User: The target is a tetratricopeptide repeat protein from Enterobacterales, possibly just one domain of it, and the starting design is a 76-residue minibinder.

Target: MLYKNGLLKDARCDKIMDLLNSSAQKDFELAYLNIGNLYSTGECVNRDMHEAVIWWEKASIKNNGQAEFNLAGAYMRGDGVFPDSGMADIYLKKSCSHGYAGACDLLKNNIHY

Starting binder: MSEEEEEKEVLKEIKRLLFIIRNELVIVFDDEATRINLYIELQRLLNEAWWKRDYDEAIEILREFLKKIKKEKEEQ

Predicted complex (target, then binder):
């Protein structure tokens, strides 16, 4: 899947994609998170926030709090998704409940210092 | 109407329909987890249509979802 985007930049990216695709085939949620992160930054693939959201959603199904934090941000900004502050709040709360301390801190401390 | 103006009108209609849907979900379903899961699933479908720029499909997804909620309400 990742290789089909045709933007593998070098041999390092080939190795990264092989590892992540192999791990994703084993339903490993950190692979889902990391693939989403690559799409969000454009490292090894063309940047595509819609793809990033899809992969982060797979990680969220596995209760990955970091992915859920990223999803909250995407919904707040409308990056890769239709903007929805309600969805952002839902994912922020899920992120905290799934062990991502950064989300819990934001919920406790009203985020913007 | 320009393409940018059309997109703004579609966005406005989507926001309006989502607001109605959120309110109807509260009326029809007592269970908060059920309401959240249904809304998450709706958003996943909406996002696919929205990013393909299939605005007719995006609106239809919302209208069909609302129709199903109203049908469930009548059966109660």

What does the site look like?

Model: The target offers His50, Glu57, Tyr75, Gly86, Met87, Ile90, Tyr91 and Lys93 on helices, and Val81, Phe82 and Asp84 in loops. The binder's first helix mainly meets Phe82 and Asp84, while its second runs across the site from His50 to Ile90. All structures and binding outcomes here are computed predictions, not measurements.

User: Call the best design so far the parent. Would swapping it for a candidate with Ile14→Phe and Asn47→His improve predicted binding?

Model: No, a setback. In the parent, Ile14 on the first helix packs against target Phe82. Asn47, on the second, touches target Val81 and hydrogen-bonds to Tyr75 and the Phe82 backbone. The candidate has no reliable docked arrangement, and either larger side chain could be responsible.

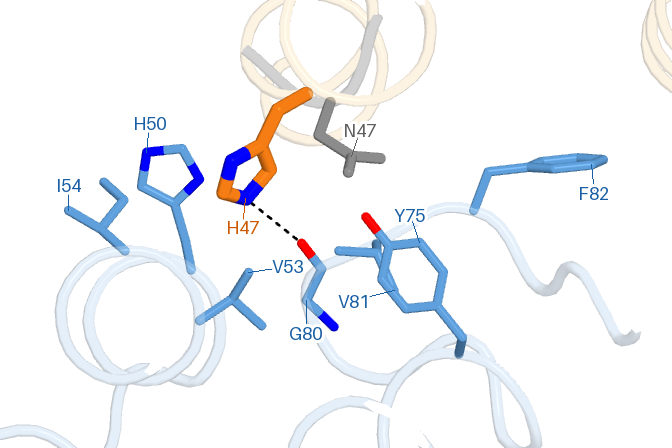
Asn47→His near target Tyr75, Val81 and Phe82, with the old side chain gray, the new one orange and target residues blue. In every panel, a dashed line is a polar contact in that particular model; the text counts only contacts that most of the models share.

User: Is a candidate with Lys15→Thr and Glu48→Phe predicted to bind more strongly or more weakly?

Model: More weakly. The parent's Lys15 grazes target Phe82, and its Glu48 hydrogen-bonds to target His50. Phenylalanine cannot make that bond, which may matter, but the mutations come together and the modelled complex is too uncertain to interpret.

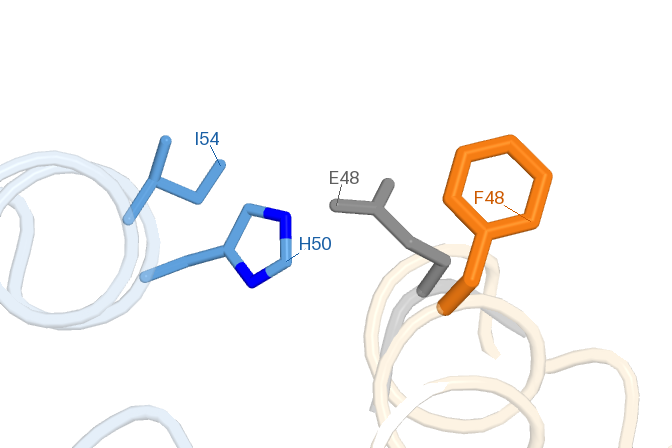
Glu48→Phe beside target His50 and Ile54.

User: What is your verdict on Glu6→Tyr: help, hindrance or neither?

Model: Neither, by prediction. Position 6, early in the first helix, makes no lasting target contact with either side chain, so the parent stays.

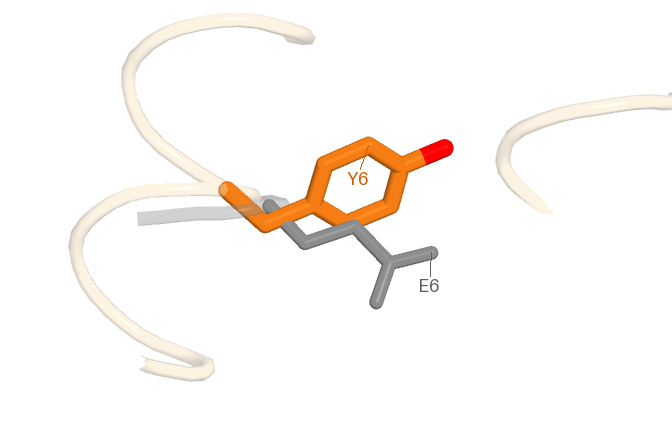
Glu6→Tyr, with no target residue close enough to draw.

User: Would taking Leu11→Gly with Ile36→Asp improve on the parent?

Model: Yes, a large predicted improvement, and this becomes the parent. Leu11 packs against target Phe82, whereas glycine only brushes it. On the second helix, Asp36 keeps isoleucine's contact with target Ile90. Binder Tyr39 gains packing against Asp84 and binder Ile40 against Ile90, while binder Leu46 leaves Phe82. Shedding bulk may let the helices settle differently, but neither mutation can take the credit alone.

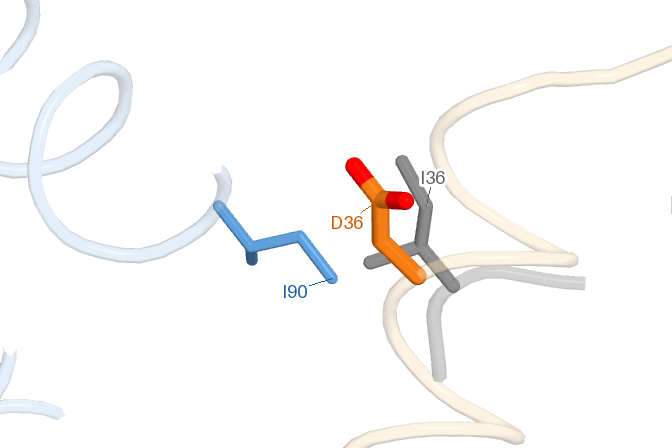
Ile36→Asp beside target Ile90.

User: Is Trp51→His stronger or weaker than this new parent?

Model: Stronger in the prediction, so it is carried forward. Both side chains, late in the second helix, lie against target His50. A smaller, more polar ring may suit this edge of the site, though the contacts themselves don't explain the gain.

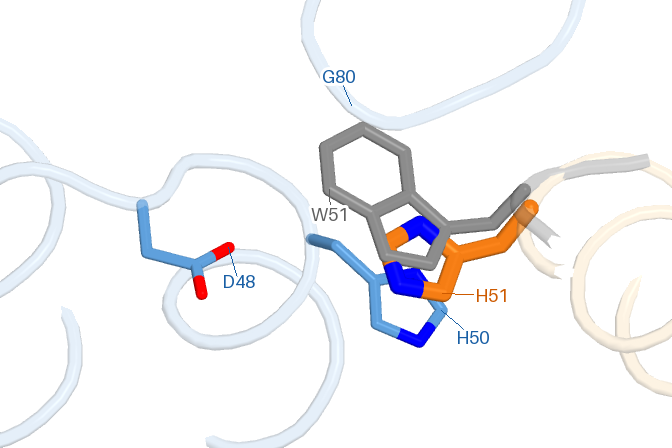
Trp51→His near target Asp48, His50 and Gly80.

User: Do Ile14→Phe and Tyr39→Trp together help or hinder?

Model: They are a major predicted hindrance. The parent's Ile14 rests on target Phe82, while its Tyr39 hydrogen-bonds to target Asp84 and packs against Asp84 and Met87. The candidate finds no convincing placement. Tryptophan adds bulk and removes the hydroxyl, but its effect is entangled with that of Phe14.

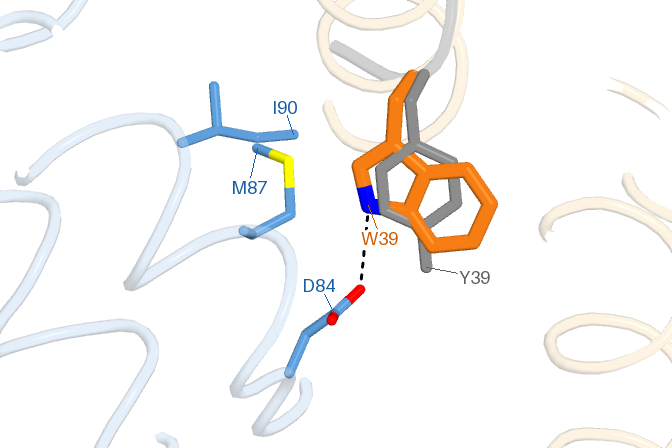
Tyr39→Trp near target Asp84, Met87 and Ile90.

User: Would Lys15→Arg with Leu18→Trp be an upgrade?

Model: No, a large predicted setback. Arg15 packs against target Phe82 as lysine does, but Trp18 gives up leucine's contact with that ring and only skims target Asp84. Binder Tyr39 trades packing on Asp84 for Ile90, and binder Leu46 returns to Phe82. Tryptophan may be too bulky here, although it isn't tested alone.

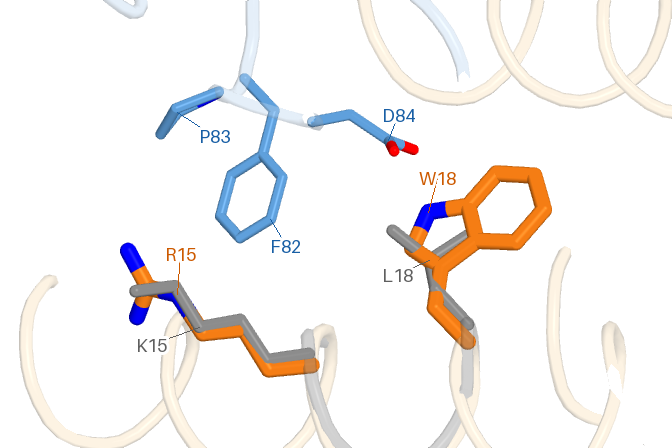
Lys15→Arg and Leu18→Trp near target Phe82, Pro83 and Asp84.

User: Does Asn47→Tyr come out stronger or weaker?

Model: Much weaker, as modelled, with no dependable binding arrangement. Asparagine's compact amide reaches both target Tyr75 and the backbone of Phe82 while sitting against Val81. A long aromatic side chain probably cannot fit that space and reproduce those hydrogen bonds.

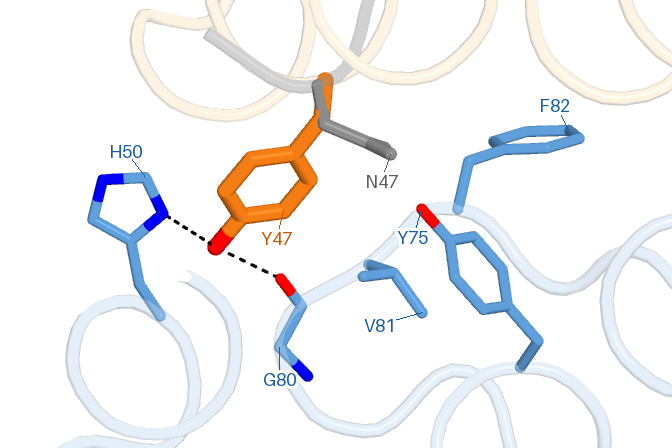
Asn47→Tyr among target Tyr75, Val81 and Phe82.

User: What is your verdict on Ile14→Phe by itself?

Model: A predicted hindrance. Phe14 still packs against target Phe82, and binder Tyr39 gains Ile90, but binder Asn47 loses its hydrogen bond to the Phe82 backbone. The larger ring may nudge the target loop out of register. This mutation could therefore account for part of the loss in both earlier candidates containing it.

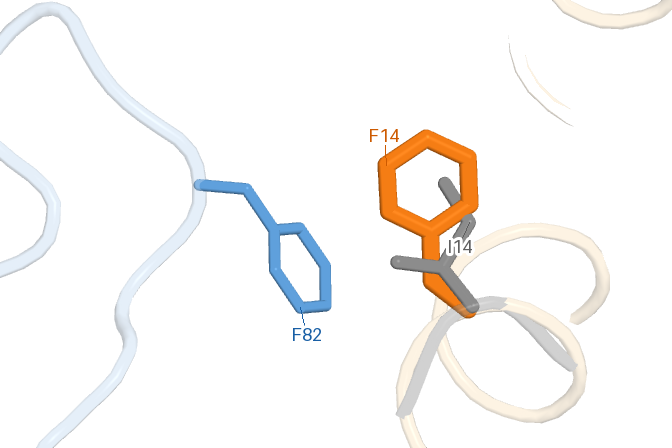
Ile14→Phe against target Phe82.

User: Would switching to Leu18→Met with Tyr39→Leu improve things?

Model: No, the prediction is a lateral move, and the parent stays. Met18 leaves target Phe82 and just grazes Asp84. Leu39 gives up tyrosine's hydrogen bond to Asp84 and its packing on Asp84 and Met87, meeting target Ile90 instead. Binder Ile40 also reaches target Lys94. The new packing may offset the losses, so neither original side chain looks indispensable.

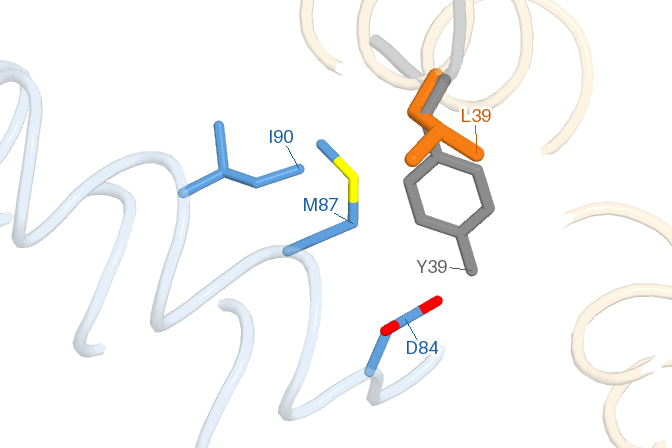
Tyr39→Leu near target Asp84, Met87 and Ile90.

User: Is Asp36→Phe the stronger or the weaker binder?

Model: Far weaker by prediction. Aspartate touches target Ile90, while phenylalanine spreads over Ile90, Tyr91 and Lys94, and binder Gln43 gains packing on target Tyr75. The added contacts don't explain the loss. Possibly the ring is too bulky, or a negative charge is useful near the target's lysines.

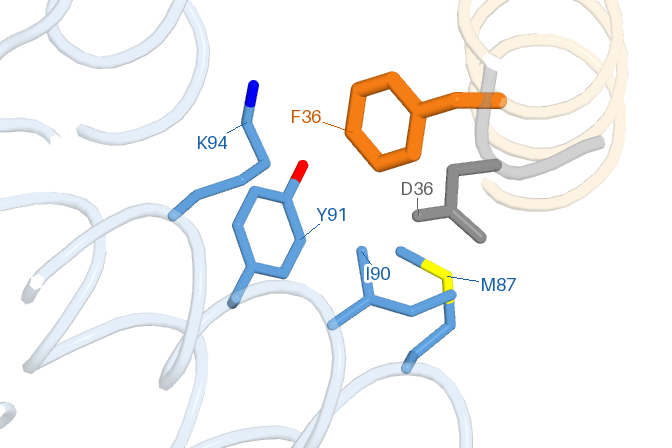
Asp36→Phe near target Ile90, Tyr91 and Lys94.

User: Are Gln43→Ile and Trp50→Phe a help, a hindrance or neither?

Model: A hindrance in the model. Gln43, midway along the second helix, hydrogen-bonds to target Asp84 and packs against Met87. Isoleucine keeps Met87 and adds Tyr75, but its side chain cannot hydrogen-bond. Binder Phe50 meets target Phe82 as tryptophan does, with a smaller ring. Either lost polarity or reduced ring surface could be the cost.

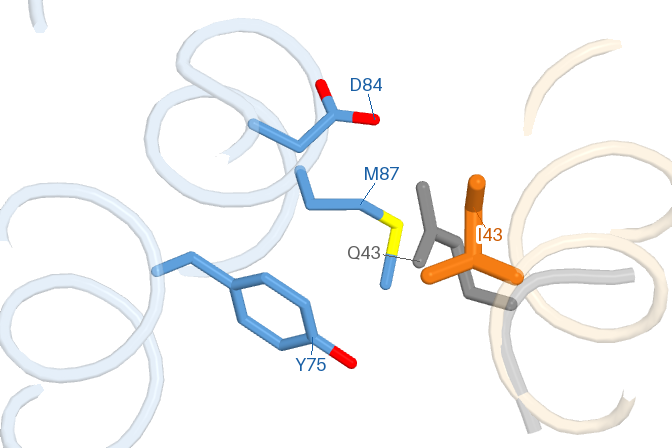
Gln43→Ile among target Tyr75, Asp84 and Met87.

User: Would replacing the parent with Asn47→Asp improve binding?

Model: No, a predicted setback. Asp47 retains the hydrogen bonds to target Tyr75 and the Phe82 backbone, as well as the Val81 contact. It even adds packing on Tyr75, and binder Tyr39 gains Ile90. However, it puts a negative charge near target Glu57. With the shape almost unchanged, repulsion is the likely explanation.

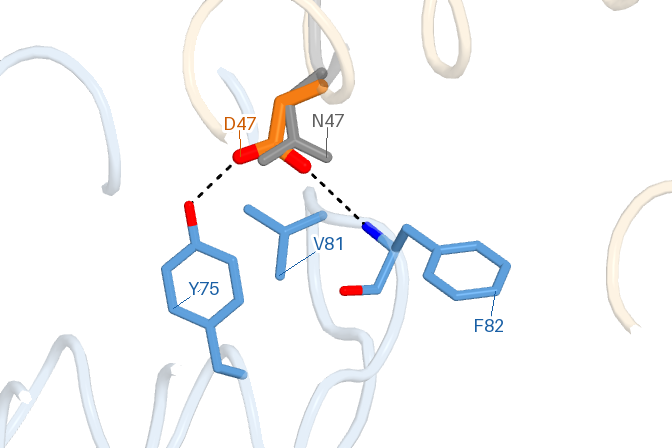
Asn47→Asp beside target Tyr75, Val81 and Phe82.

User: Is Ile40→Glu with Arg44→Glu stronger or weaker?

Model: Predicted to be far weaker, with no trustworthy docked structure. The parent's Ile40 covers target Met87 and Ile90, and its Arg44 forms a salt bridge with target Glu57. One mutation puts charge on a hydrophobic patch and the other turns an attraction into likely repulsion, so both could contribute.

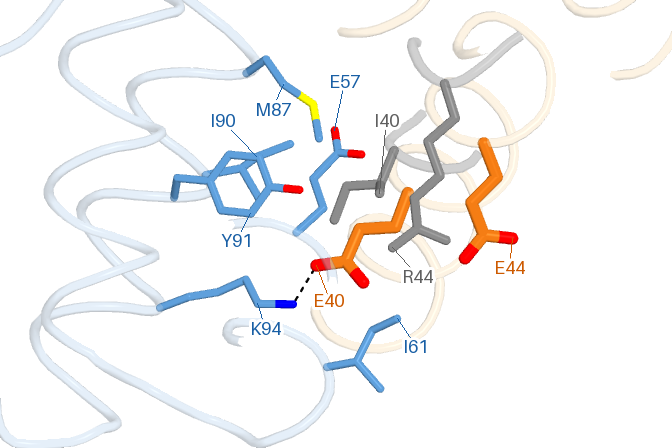
Ile40→Glu and Arg44→Glu near target Glu57, Met87 and Ile90.

User: How do you judge Glu32→Arg with Asp36→Asn?

Model: As a predicted hindrance. Glu32, at the start of the second helix, forms a salt bridge with target Lys93, and arginine brings a like charge there instead. Asn36 keeps aspartate's contact with target Ile90. The reversal is the more obvious suspect, though both mutations remove negative charge from this region.

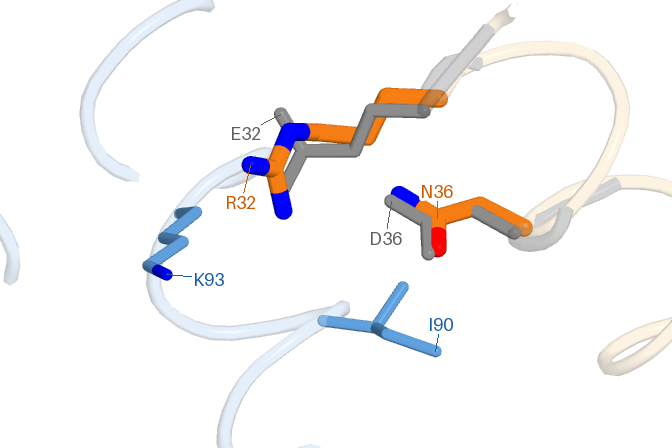
Glu32→Arg and Asp36→Asn near target Ile90 and Lys93.

User: Would Gln43→Ser be an improvement on the parent?

Model: Yes, a predicted improvement, and it becomes the parent. Serine keeps the contact with target Met87 but hydrogen-bonds to Tyr75 in place of Asp84. Binder Asn47 loses its own bond to Tyr75, and binder Tyr39 gains packing on Ile90. A small polar side chain may let the helix sit more snugly, which would also fit the loss seen in the candidate containing Ile43.

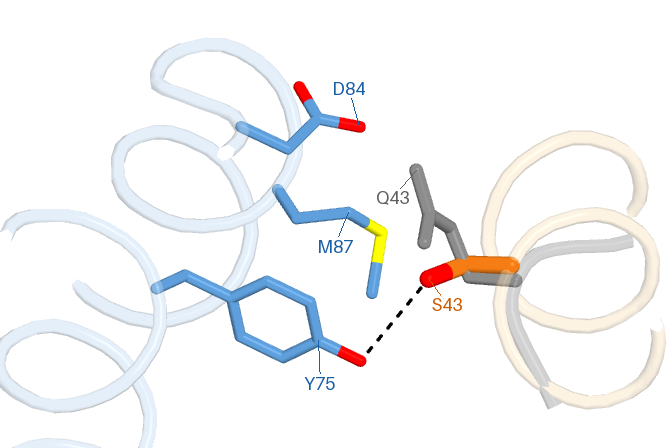
Gln43→Ser among target Tyr75, Asp84 and Met87.

User: Is Glu74→Pro stronger or weaker?

Model: Neither, it is predicted to be about on par, and the parent stays. Position 74 ends the third helix and has no persistent target contact before or after. Proline disrupts helices, but probably matters little so near the chain's end.

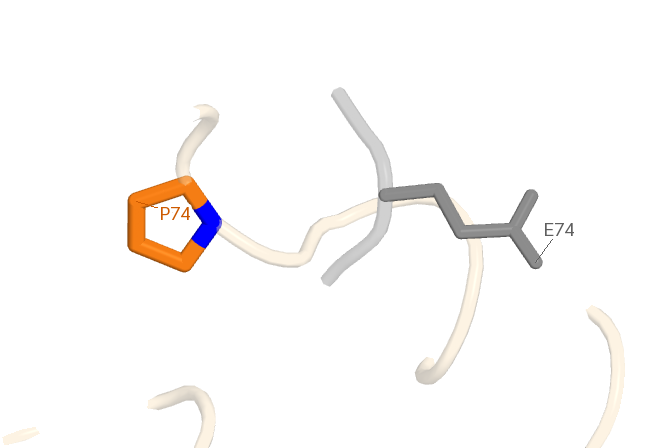
Glu74→Pro, with the old binder laid onto the new pose and no target residue close enough to draw.

User: And Ile14→Pro: help, hindrance or neither?

Model: A severe predicted hindrance. Ile14 packs against target Phe82, and with proline the complex cannot be modelled with confidence. Proline removes a backbone hydrogen-bond donor in the middle of the first helix and probably distorts the surface that holds Phe82.

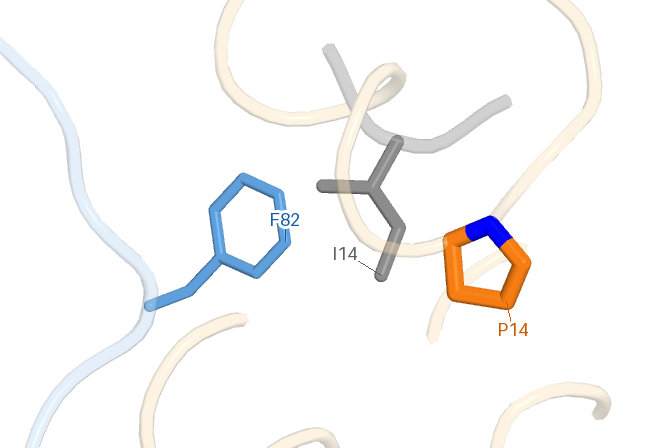
Ile14→Pro near target Phe82, with the variant laid onto the earlier design's pose.

User: Would adopting Ile40→Val with Asn47→Trp improve binding?

Model: No, a large predicted setback. Val40 keeps target Met87 but loses Ile90. Trp47 keeps Val81, drops the bond to the Phe82 backbone, and leans on target Gly80 and His50, hydrogen-bonding to the latter. Binder His51 loses His50, while binder Arg22 gains Gly86 and Leu46 gains Phe82. Crowding at position 47 would match the tyrosine result, but the shorter valine may contribute too.

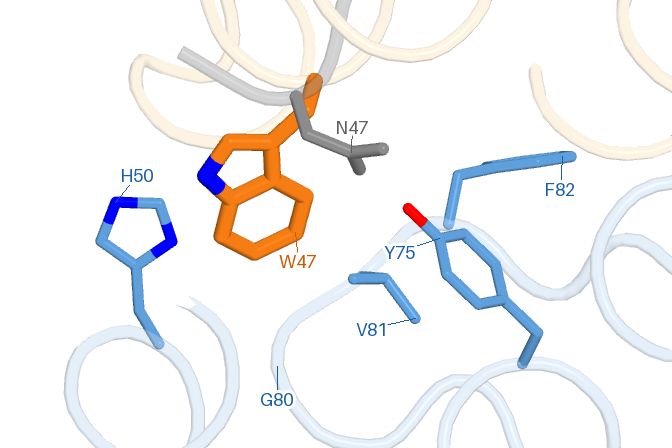
Asn47→Trp near target His50, Gly80, Val81 and Phe82.

User: Which design comes out best overall?

Model: The one carrying Leu11→Gly, Ile36→Asp, Trp51→His and Gln43→Ser. Its modelled interface is confident, and it is predicted to bind far better than the start.

Final binder: MSEEEEEKEVGKEIKRLLFIIRNELVIVFDDEATRDNLYIELSRLLNEAWHKRDYDEAIEILREFLKKIKKEKEEQ

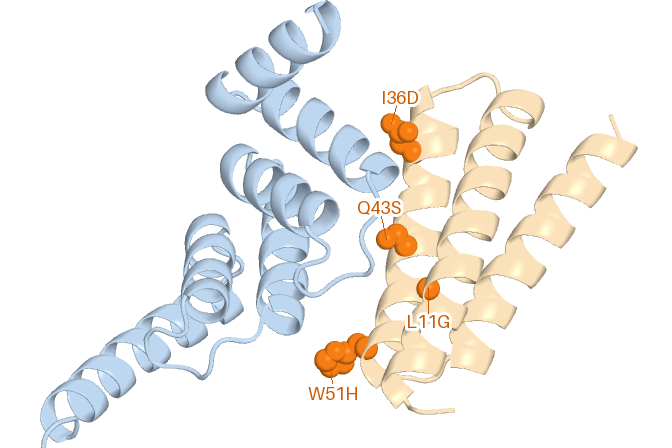
The whole final complex, with the target pale blue, the binder pale orange and side chains that differ from the start as orange spheres.

User: So what does this target want from a binder?

Model: The predictions favor a close-fitting hydrophobic cradle for target Phe82, formed by binder Ile14, Leu18, Trp50 and Lys15. They also favor hydrophobic cover for target Met87 and Ile90, supplied by Ile40 and Tyr39, although leucine at 39 is tolerated alongside Met18.

Between these patches, they favor small, neutral polar side chains on the binder: Ser43 bonding to target Tyr75, and Asn47 bonding to the Phe82 backbone. Histidine is preferred over tryptophan at binder position 51, and aspartate over phenylalanine at 36. Gly11 arrives together with Asp36, so its own value is unresolved.

Charges are best kept complementary, with binder Arg22 facing target Asp84, Glu32 facing Lys93, and no acid at 44 or 47 near Glu57, though the evidence at 32 and 44 comes from paired mutations. The predictions disfavor large aromatic rings at 14, 36 and 47, possibly also at 18, and proline within the helix that holds Phe82. Touching more of the target does not by itself improve predicted binding.